Substitutions in a minibinder against a Chloroflexota transporter-associated domain-containing protein

Target sequence: MINEHTFQIDGSMRIEEANEEMGLSLPEGDDYETVAGLILSLLGHIPKPNEKLRYRGLKIVITEMKGLKIEKILLTREQQTATIQRVRHETEEEPKGKTTKDQKA

Starting minibinder, 84 residues: PSEEDLRILRFVMRIVFRKYGASDEMIEEAIEEHEEMLERVGAKDAREAAREIAKRLYRENGALGRKMGEDVVRLVFEEVRRRN

Computed backbone of the complex, before any changes:
């Protein structure tokens, strides 16, 4: 299940640790010590099992709940669309040939 | 906490946890966990218990837990005052 773009983690994983180990850019703060706490703050409600959300290019699935607490989470890095799209647009625009300044790049 | 205090706490917890989207099953599990905690810490009355509940919600649920805890404290204090 886990691959270079998909991570299964405990909700109790600290945000600092998740960012470092998985190359994420989740906000850190006093109110967000764990990934679960951040996700709950983003949602603004207690999720159901298997509820999904998207945040900063991540697809997040809450895979397990206990009471009000998120127990397990599946994170998928969908794409760095802003960065990749800028690079790919510049490259791909050369073949379009109608509005680009030239076709060299 | 007294039996009346527990009734107030359960009533408020159901209202607040449902407001924030918990299912009935999740709510009942959470209430059991909080009541067990309240027995361990020896909360004396509904107001002290509400504060202990809020502390646990913050510890376990972060910023959302703080919002839920604030609602729990507010509603418990209102209910206690109303019953004077």
């Amino acid at each position: 299940m886990i691959n270079e773009h998909t991570f299964q983690i405990d909700g109790s994983m600290r945000i600092e640790e998740a960012n470092e180990e998985m190359g994420l850019s989740l906000p850190e703060g006093d109110d967000y010590e764990t990934v679960a706490g951040l996700i709950l703050s983003l949602l603004g409600h207690i999720p159901k099992p298997n509820e999904k959300l998207r945040y900063r290019g991540l697809k997040i699935v809450i895979t397990e709940m206990k009471g009000l607490k998120i127990e397990k989470i599946l994170l998928t890095r969908e794409q760095q669309t802003a960065t990749i799209q800028r690079v790919r647009h510049e490259t791909e625009e050369e073949p379009k040939g109608k509005t680009t300044k030239d076709q060299k790049a | 906490p007294s039996e009346e205090d527990l009734r107030i706490l359960r009533f408020v917890m159901r209202i607040v946890f449902r407001k924030y989207g918990a299912s009935d099953e999740m709510i009942e599990e959470a209430i059991e966990e909080h009541e067990e905690m309240l027995e361990r810490v020896g909360a004396k009355d509904a107001r002290e218990a509400a504060r202990e509940i809020a502390k646990r919600l913050y510890r376990e649920n972060g910023a959302l837990g703080r919002k839920m805890g604030e609602d729990v404290v507010r509603l418990v204090f209102e209910e206690v005052r109303r019953r004077n």

The site on the target, a transporter-associated domain-containing protein from Chloroflexota, is a hydrophobic patch of Leu40, Ile46 and Leu68, bordered by Asp31, Lys66 and Lys69. Binder Ala22, Met26, Leu64 and Met68 surround target Ile46, while binder Phe17, Ala30 and Met68 cover target Leu68. The structures and binding effects described here, however plausible, are computed and not measured. All substitutions are in the binder, and each variant is built on and compared with the best design so far, the parent sequence.

Phe17Tyr with Met26Tyr sends predicted binding far below that of the parent sequence. The original side chains rest on target Leu68 and Ile46, respectively, and the variant has no reliable modelled position on the target. Added hydroxyls and bulk may suit this nonpolar surface poorly, though neither substitution can be singled out.

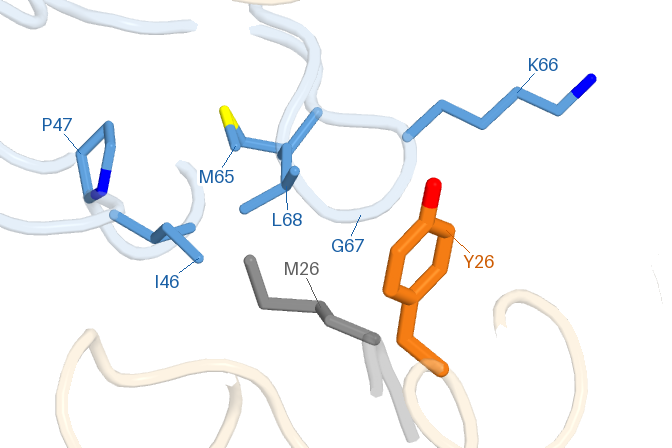
Met26Tyr, with the old side chain in gray, the new one in orange and target residues, including Ile46, Met65 and Leu68, in blue. Throughout, dashed lines are the polar contacts of just the one model drawn; the text counts only contacts that most of the models share.

Relative to the parent sequence, Ala22Glu is predicted to strongly disfavor complex formation. The alanine sits in a loop with its methyl against target Ile46, and with glutamate no dependable complex emerges. A longer, charged side chain probably cannot be accommodated there.

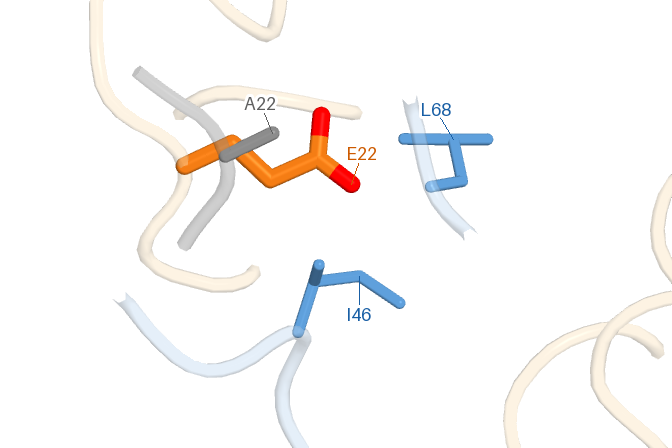
Ala22Glu beside target Ile46 and Leu68.

The computed effect of Gly21Arg is favorable for binding, and this variant becomes the parent sequence. The loop glycine only grazes target Ile46 and Lys48, whereas arginine lies against target His45, and binder Met26 gains contact with target Pro49. Arginine plausibly adds packing surface while keeping its charged tip solvated.

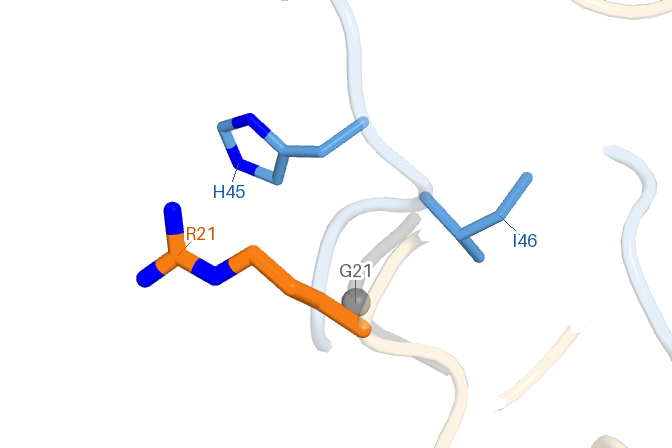
Gly21Arg beside target His45 and Ile46.

Glu60Asp with Ala63Gly raises predicted binding over the parent sequence, and both are carried forward. In helix 3, the shorter acid still meets target Lys69. In helix 4, alanine only brushes target Asp31 and Ser41, while glycine forms a hydrogen bond between its backbone and that of Asp31. Binder Tyr58 loses its own hydrogen bond to that aspartate. Removing the methyl may allow a closer approach, but the gain belongs to the pair.

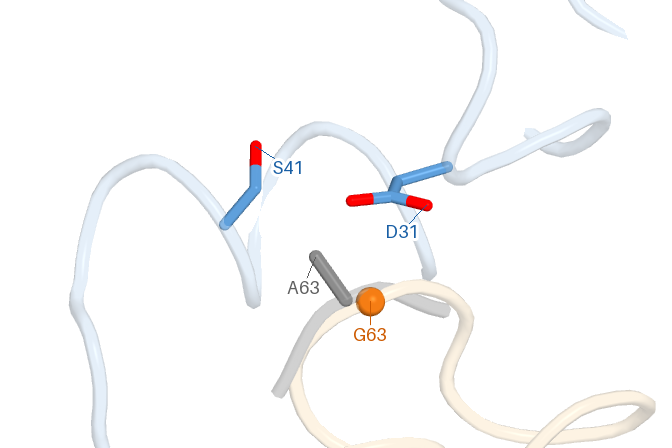
Ala63Gly near target Asp31 and Ser41.

Compared with the parent sequence, Phe17Asp is expected to greatly disfavor complex formation. The ring extends from helix 1 onto target Leu68, and without it the binder's placement becomes uncertain. Aspartate likely fails to cover the leucine and is costly to bury.

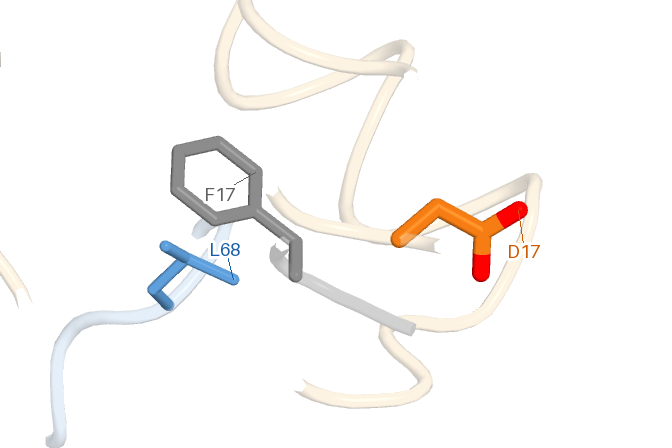
Phe17Asp near target Leu68, with the variant overlaid on the parent's pose.

For Ala30Leu with Asn61His, the predicted effect on binding is highly unfavorable. In the parent, Ala30 in helix 2 touches target Leu68, and Asn61 in helix 3 touches target Leu40. The variant yields no trustworthy arrangement. Both replacements are larger, so crowding at either position is possible.

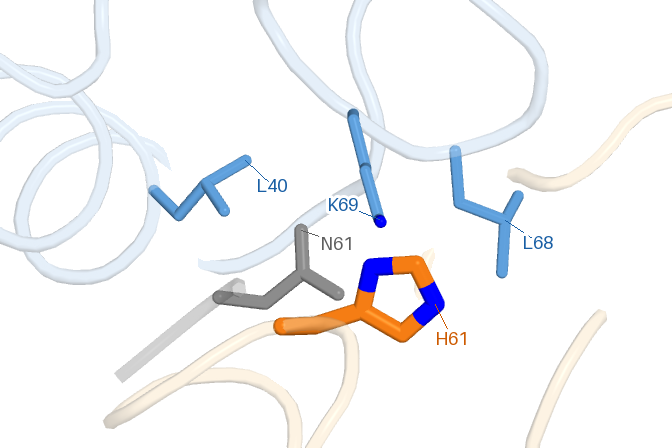
Asn61His with target Leu40, Leu68 and Lys69.

Glu29Trp with Leu64His lowers modelled binding sharply. In helix 2, Glu29 lies along target Lys66 and Gly67 and hydrogen bonds to the latter's backbone. In helix 4, Leu64 fits against target Leu40, Gly44 and His45. The variant cannot be placed with confidence, perhaps because tryptophan cannot stand in for the carboxylate or because histidine is too polar for the leucine's niche.

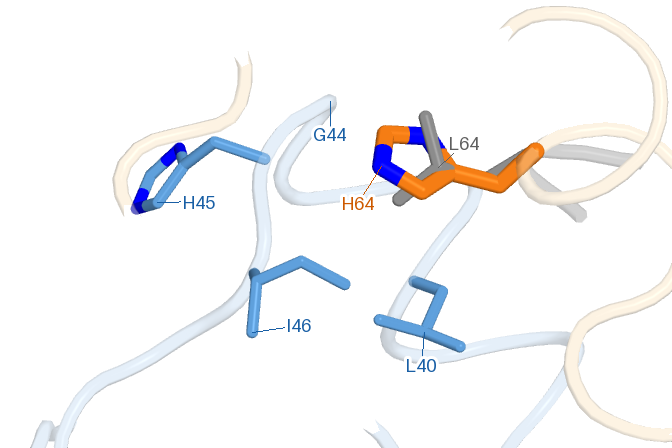
Leu64His with target Leu40, Gly44, His45 and Ile46.

Glu35Asp seems, in the prediction, to leave complex formation essentially unaffected, and the parent sequence is retained. Neither acid at this helix 2 position makes lasting contact with the target, which fits the neutral result.

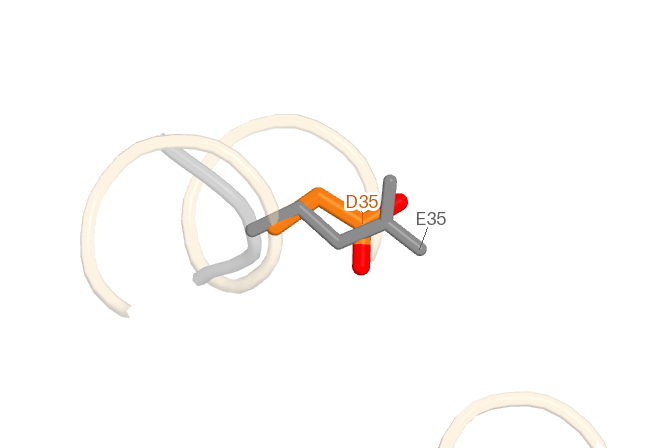
Glu35Asp, with no target residue near enough to be drawn.

The computed effect of Arg21Asn with Tyr58Asn is unfavorable for binding. Asn21 keeps the contact with target His45 and adds backbone-involving hydrogen bonds with target Ile46 and Lys48, while binder Asn61 gains one to the backbone of target Leu68. Position 58 in helix 3, however, loses its hydrogen bond to the backbone of target Asp30. The new bonds apparently do not make up for losing arginine, tyrosine or both.

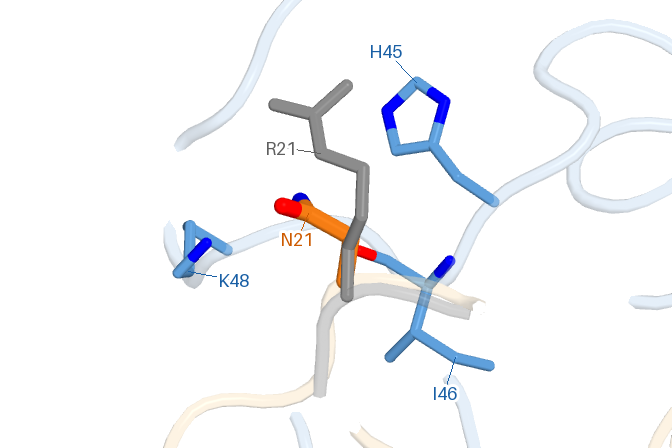
Arg21Asn beside target His45, Ile46 and Lys48.

Met13Gln with Glu33Met moves predicted binding up, and the pair enters the parent sequence. Position 13 in helix 1 has no persistent target contact before or after. Position 33 in helix 2 rests on target Lys66 as either residue, and binder Met26 loses contact with target Pro49. Methionine may suit the lysine's aliphatic stem, but the contacts do not explain the gain.

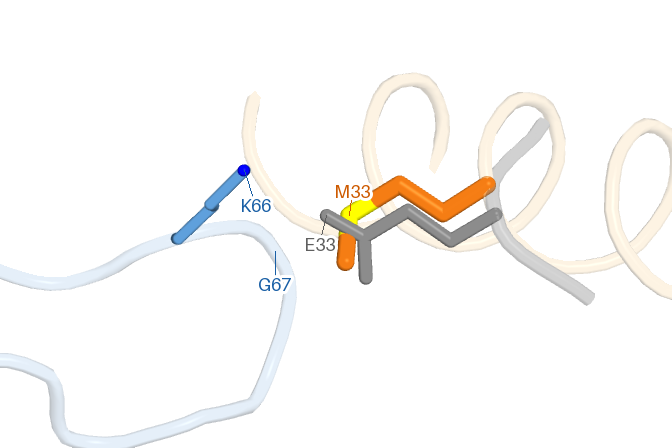
Glu33Met beside target Lys66 and Gly67.

Relative to the parent sequence, Phe17Tyr with Gly63Ala is predicted to disfavor complex formation. Tyrosine still covers target Leu68, and alanine keeps the backbone hydrogen bond with target Asp31 while also pressing against that residue. That bond therefore does not require glycine. The cost may come from a hydroxyl near the hydrophobic patch or a methyl in a tight space.

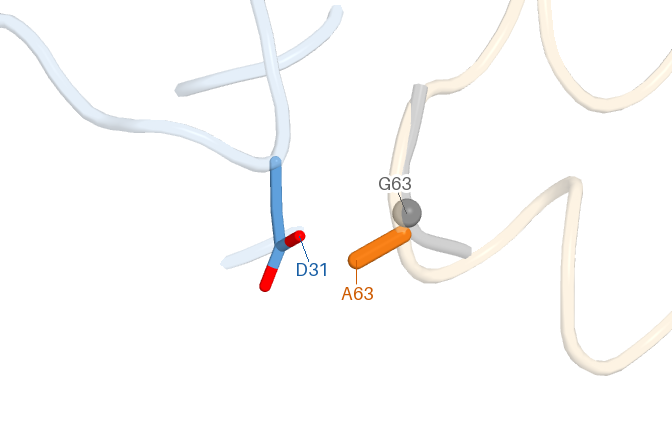
Gly63Ala next to target Asp31.

For Tyr20Phe with Leu64Phe, the modelled effect on binding is very unfavorable. Position 20 in helix 1 loses its backbone hydrogen bond to target Ile46. Phe64 keeps target Leu40 and gains a backbone bond with target Asp31 but leaves Gly44 and His45, and binder Met26 parts from target Met65. Since the lost bond does not use the tyrosine hydroxyl, these changes suggest that the binder shifts on the site.

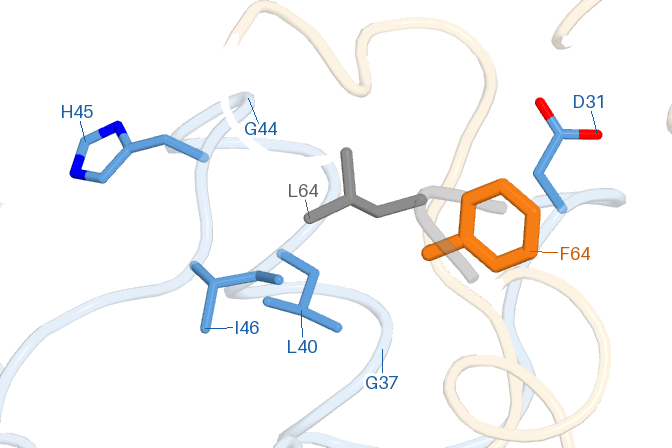
Leu64Phe among target residues including Asp31, Leu40, Gly44 and His45.

Arg21Phe takes predicted binding far down from the parent sequence. Arginine leans on target His45, whereas the phenylalanine variant finds no well-defined position. This loop site may accept a flexible polar side chain more readily than a rigid nonpolar ring.

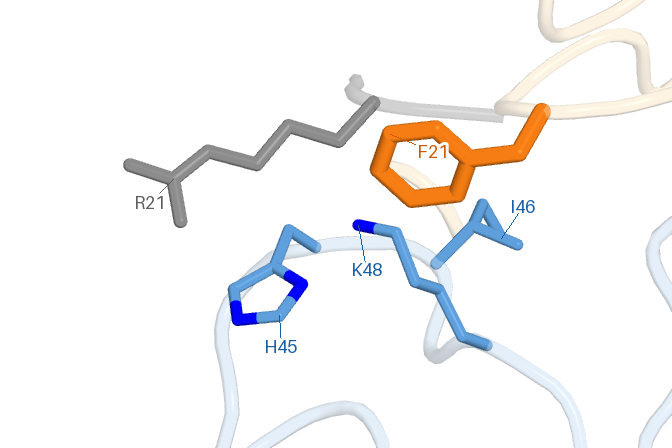
Arg21Phe near target His45, Ile46 and Lys48, with the variant overlaid on the parent's pose.

Against the parent sequence, Met26Phe with Gly63Asp is expected to disfavor complex formation. In helix 2, Met26 now rests on target Met65, and phenylalanine extends this contact to target Pro49 and Gly67. Asp63 keeps the backbone bond but brings a negative charge up against target Asp31, and binder Arg66 loses its salt bridge to that residue. The electrostatic cost plausibly outweighs any benefit from broader packing.

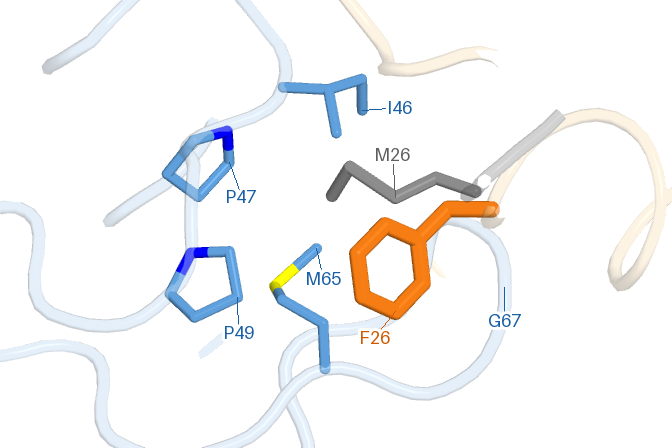
Met26Phe with target Ile46, Pro47, Pro49, Met65 and Gly67.

The predicted effect of Tyr20Arg is strongly unfavorable for binding. Tyrosine bonds to target Ile46 backbone to backbone, which arginine could in principle also do, yet no reliable complex results. That contact alone does not explain the loss, though the ring may help hold the backbone in position.

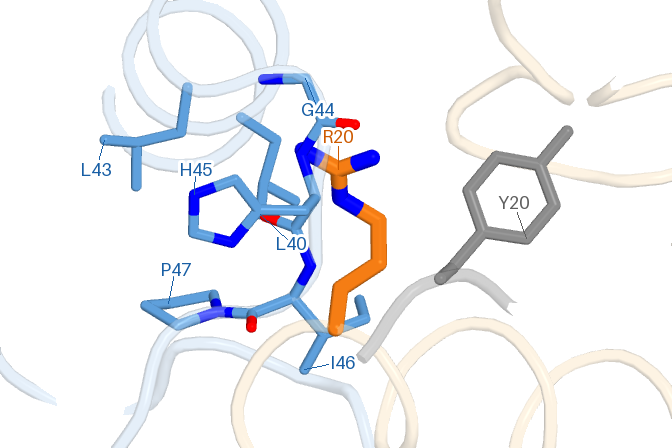
Tyr20Arg overlaid on the parent's pose, near target residues including Leu40, His45 and Ile46.

Glu29Leu with Asn61Asp reduces computed binding steeply. The variant's placement is uncertain, but leucine has no side-chain group to reproduce the glutamate's hydrogen bond to target Gly67, and aspartate would put a charge beside target Leu40. Either could be responsible.

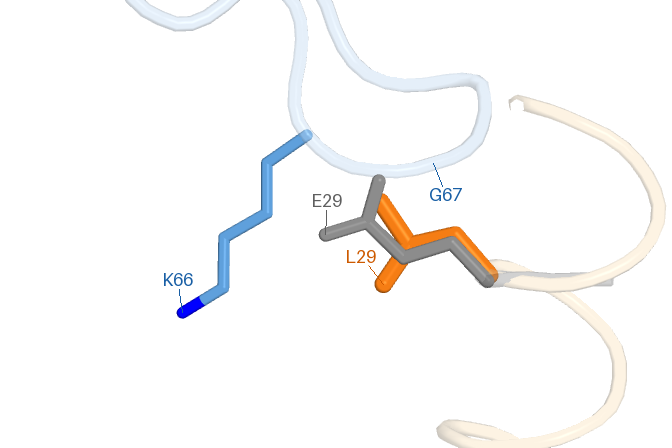
Glu29Leu near target Lys66 and Gly67, with the variant overlaid on the parent's pose.

Relative to the parent sequence, Asn61Trp with Arg66Tyr is predicted to heavily disfavor complex formation. Asn61 adjoins target Leu40, and Arg66 in helix 4 pairs with target Asp31. The variant settles into no convincing arrangement, possibly because the indole is too large or because tyrosine cannot form the salt bridge.

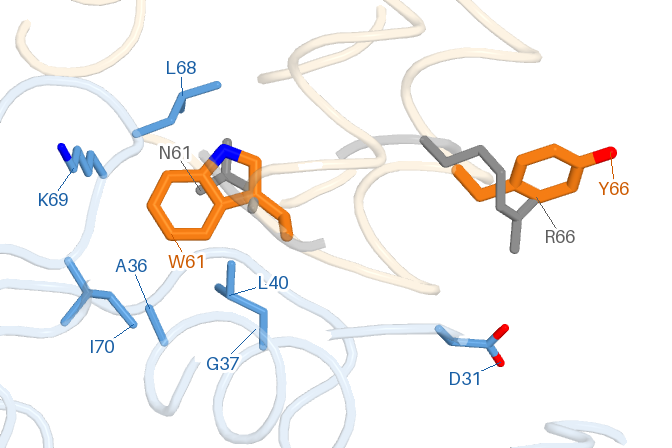
Asn61Trp and Arg66Tyr among target residues including Asp31, Leu40, Leu68 and Lys69.

The modelled effect of Leu64Tyr is highly unfavorable for binding. Leucine nestles against target Leu40, Gly44 and His45, while tyrosine leaves the complex poorly defined. Along with the paired variants carrying histidine or phenylalanine here, this single substitution suggests that the niche fits a branched aliphatic side chain better than a ring.

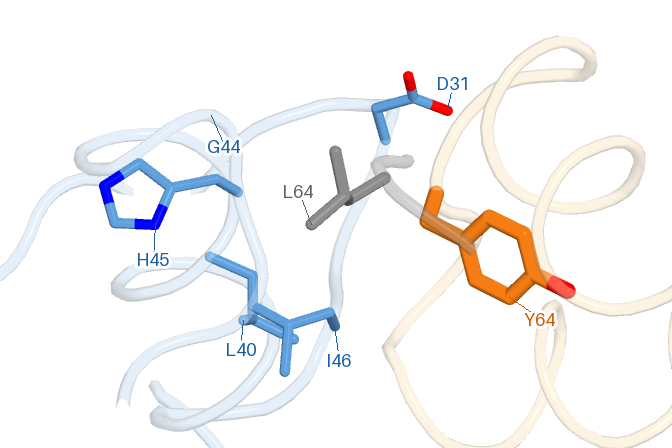
Leu64Tyr overlaid on the parent's pose, near target Asp31, Leu40, Gly44, His45 and Ile46.

The best design overall carries Met13Gln, Gly21Arg, Glu33Met, Glu60Asp and Ala63Gly. It is predicted to bind far better than the starting design, and its interface is modelled with confidence.

Final sequence: PSEEDLRILRFVQRIVFRKYRASDEMIEEAIEMHEEMLERVGAKDAREAAREIAKRLYRDNGGLGRKMGEDVVRLVFEEVRRRN

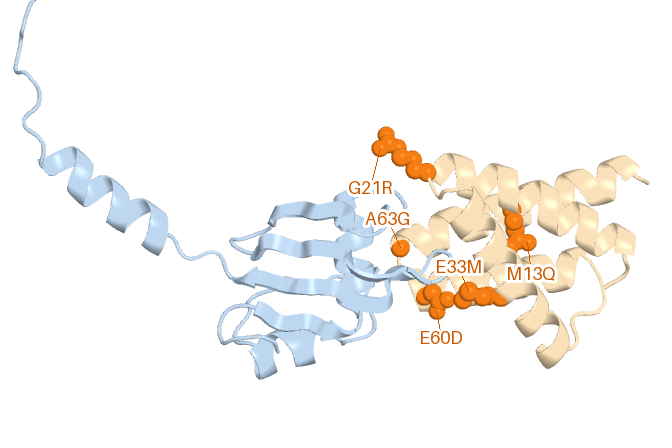
The whole final complex, with the target in pale blue, the binder in pale orange and side chains that differ from the start as orange spheres.

Against this target, the predictions favor a closely fitted nonpolar center. Binder Phe17, Ala30 and Met68 cover target Leu68, binder Ala22 and Met68 meet target Ile46, binder Met26 meets target Met65, and binder Leu64 and the small, neutral Asn61 adjoin target Leu40. Around this center, they favor hydrogen bonds from binder Tyr20, Glu29 and Gly63 to the target backbone at Ile46, Gly67 and Asp31, respectively, with binder Arg21 on target His45 and binder Arg66 paired with target Asp31. Binder Met33 and Asp60 meet target Lys66 and Lys69, although of the retained substitutions only Gly21Arg shows its predicted benefit in isolation.

Single substitutions argue most clearly against acids at binder positions 17 and 22, arginine at 20, phenylalanine at 21 and tyrosine at 64. With less certainty, the predictions for paired substitutions also favor keeping glutamate at 29, avoiding added bulk at 30, 61 and 63, and keeping negative charge away from target Asp31.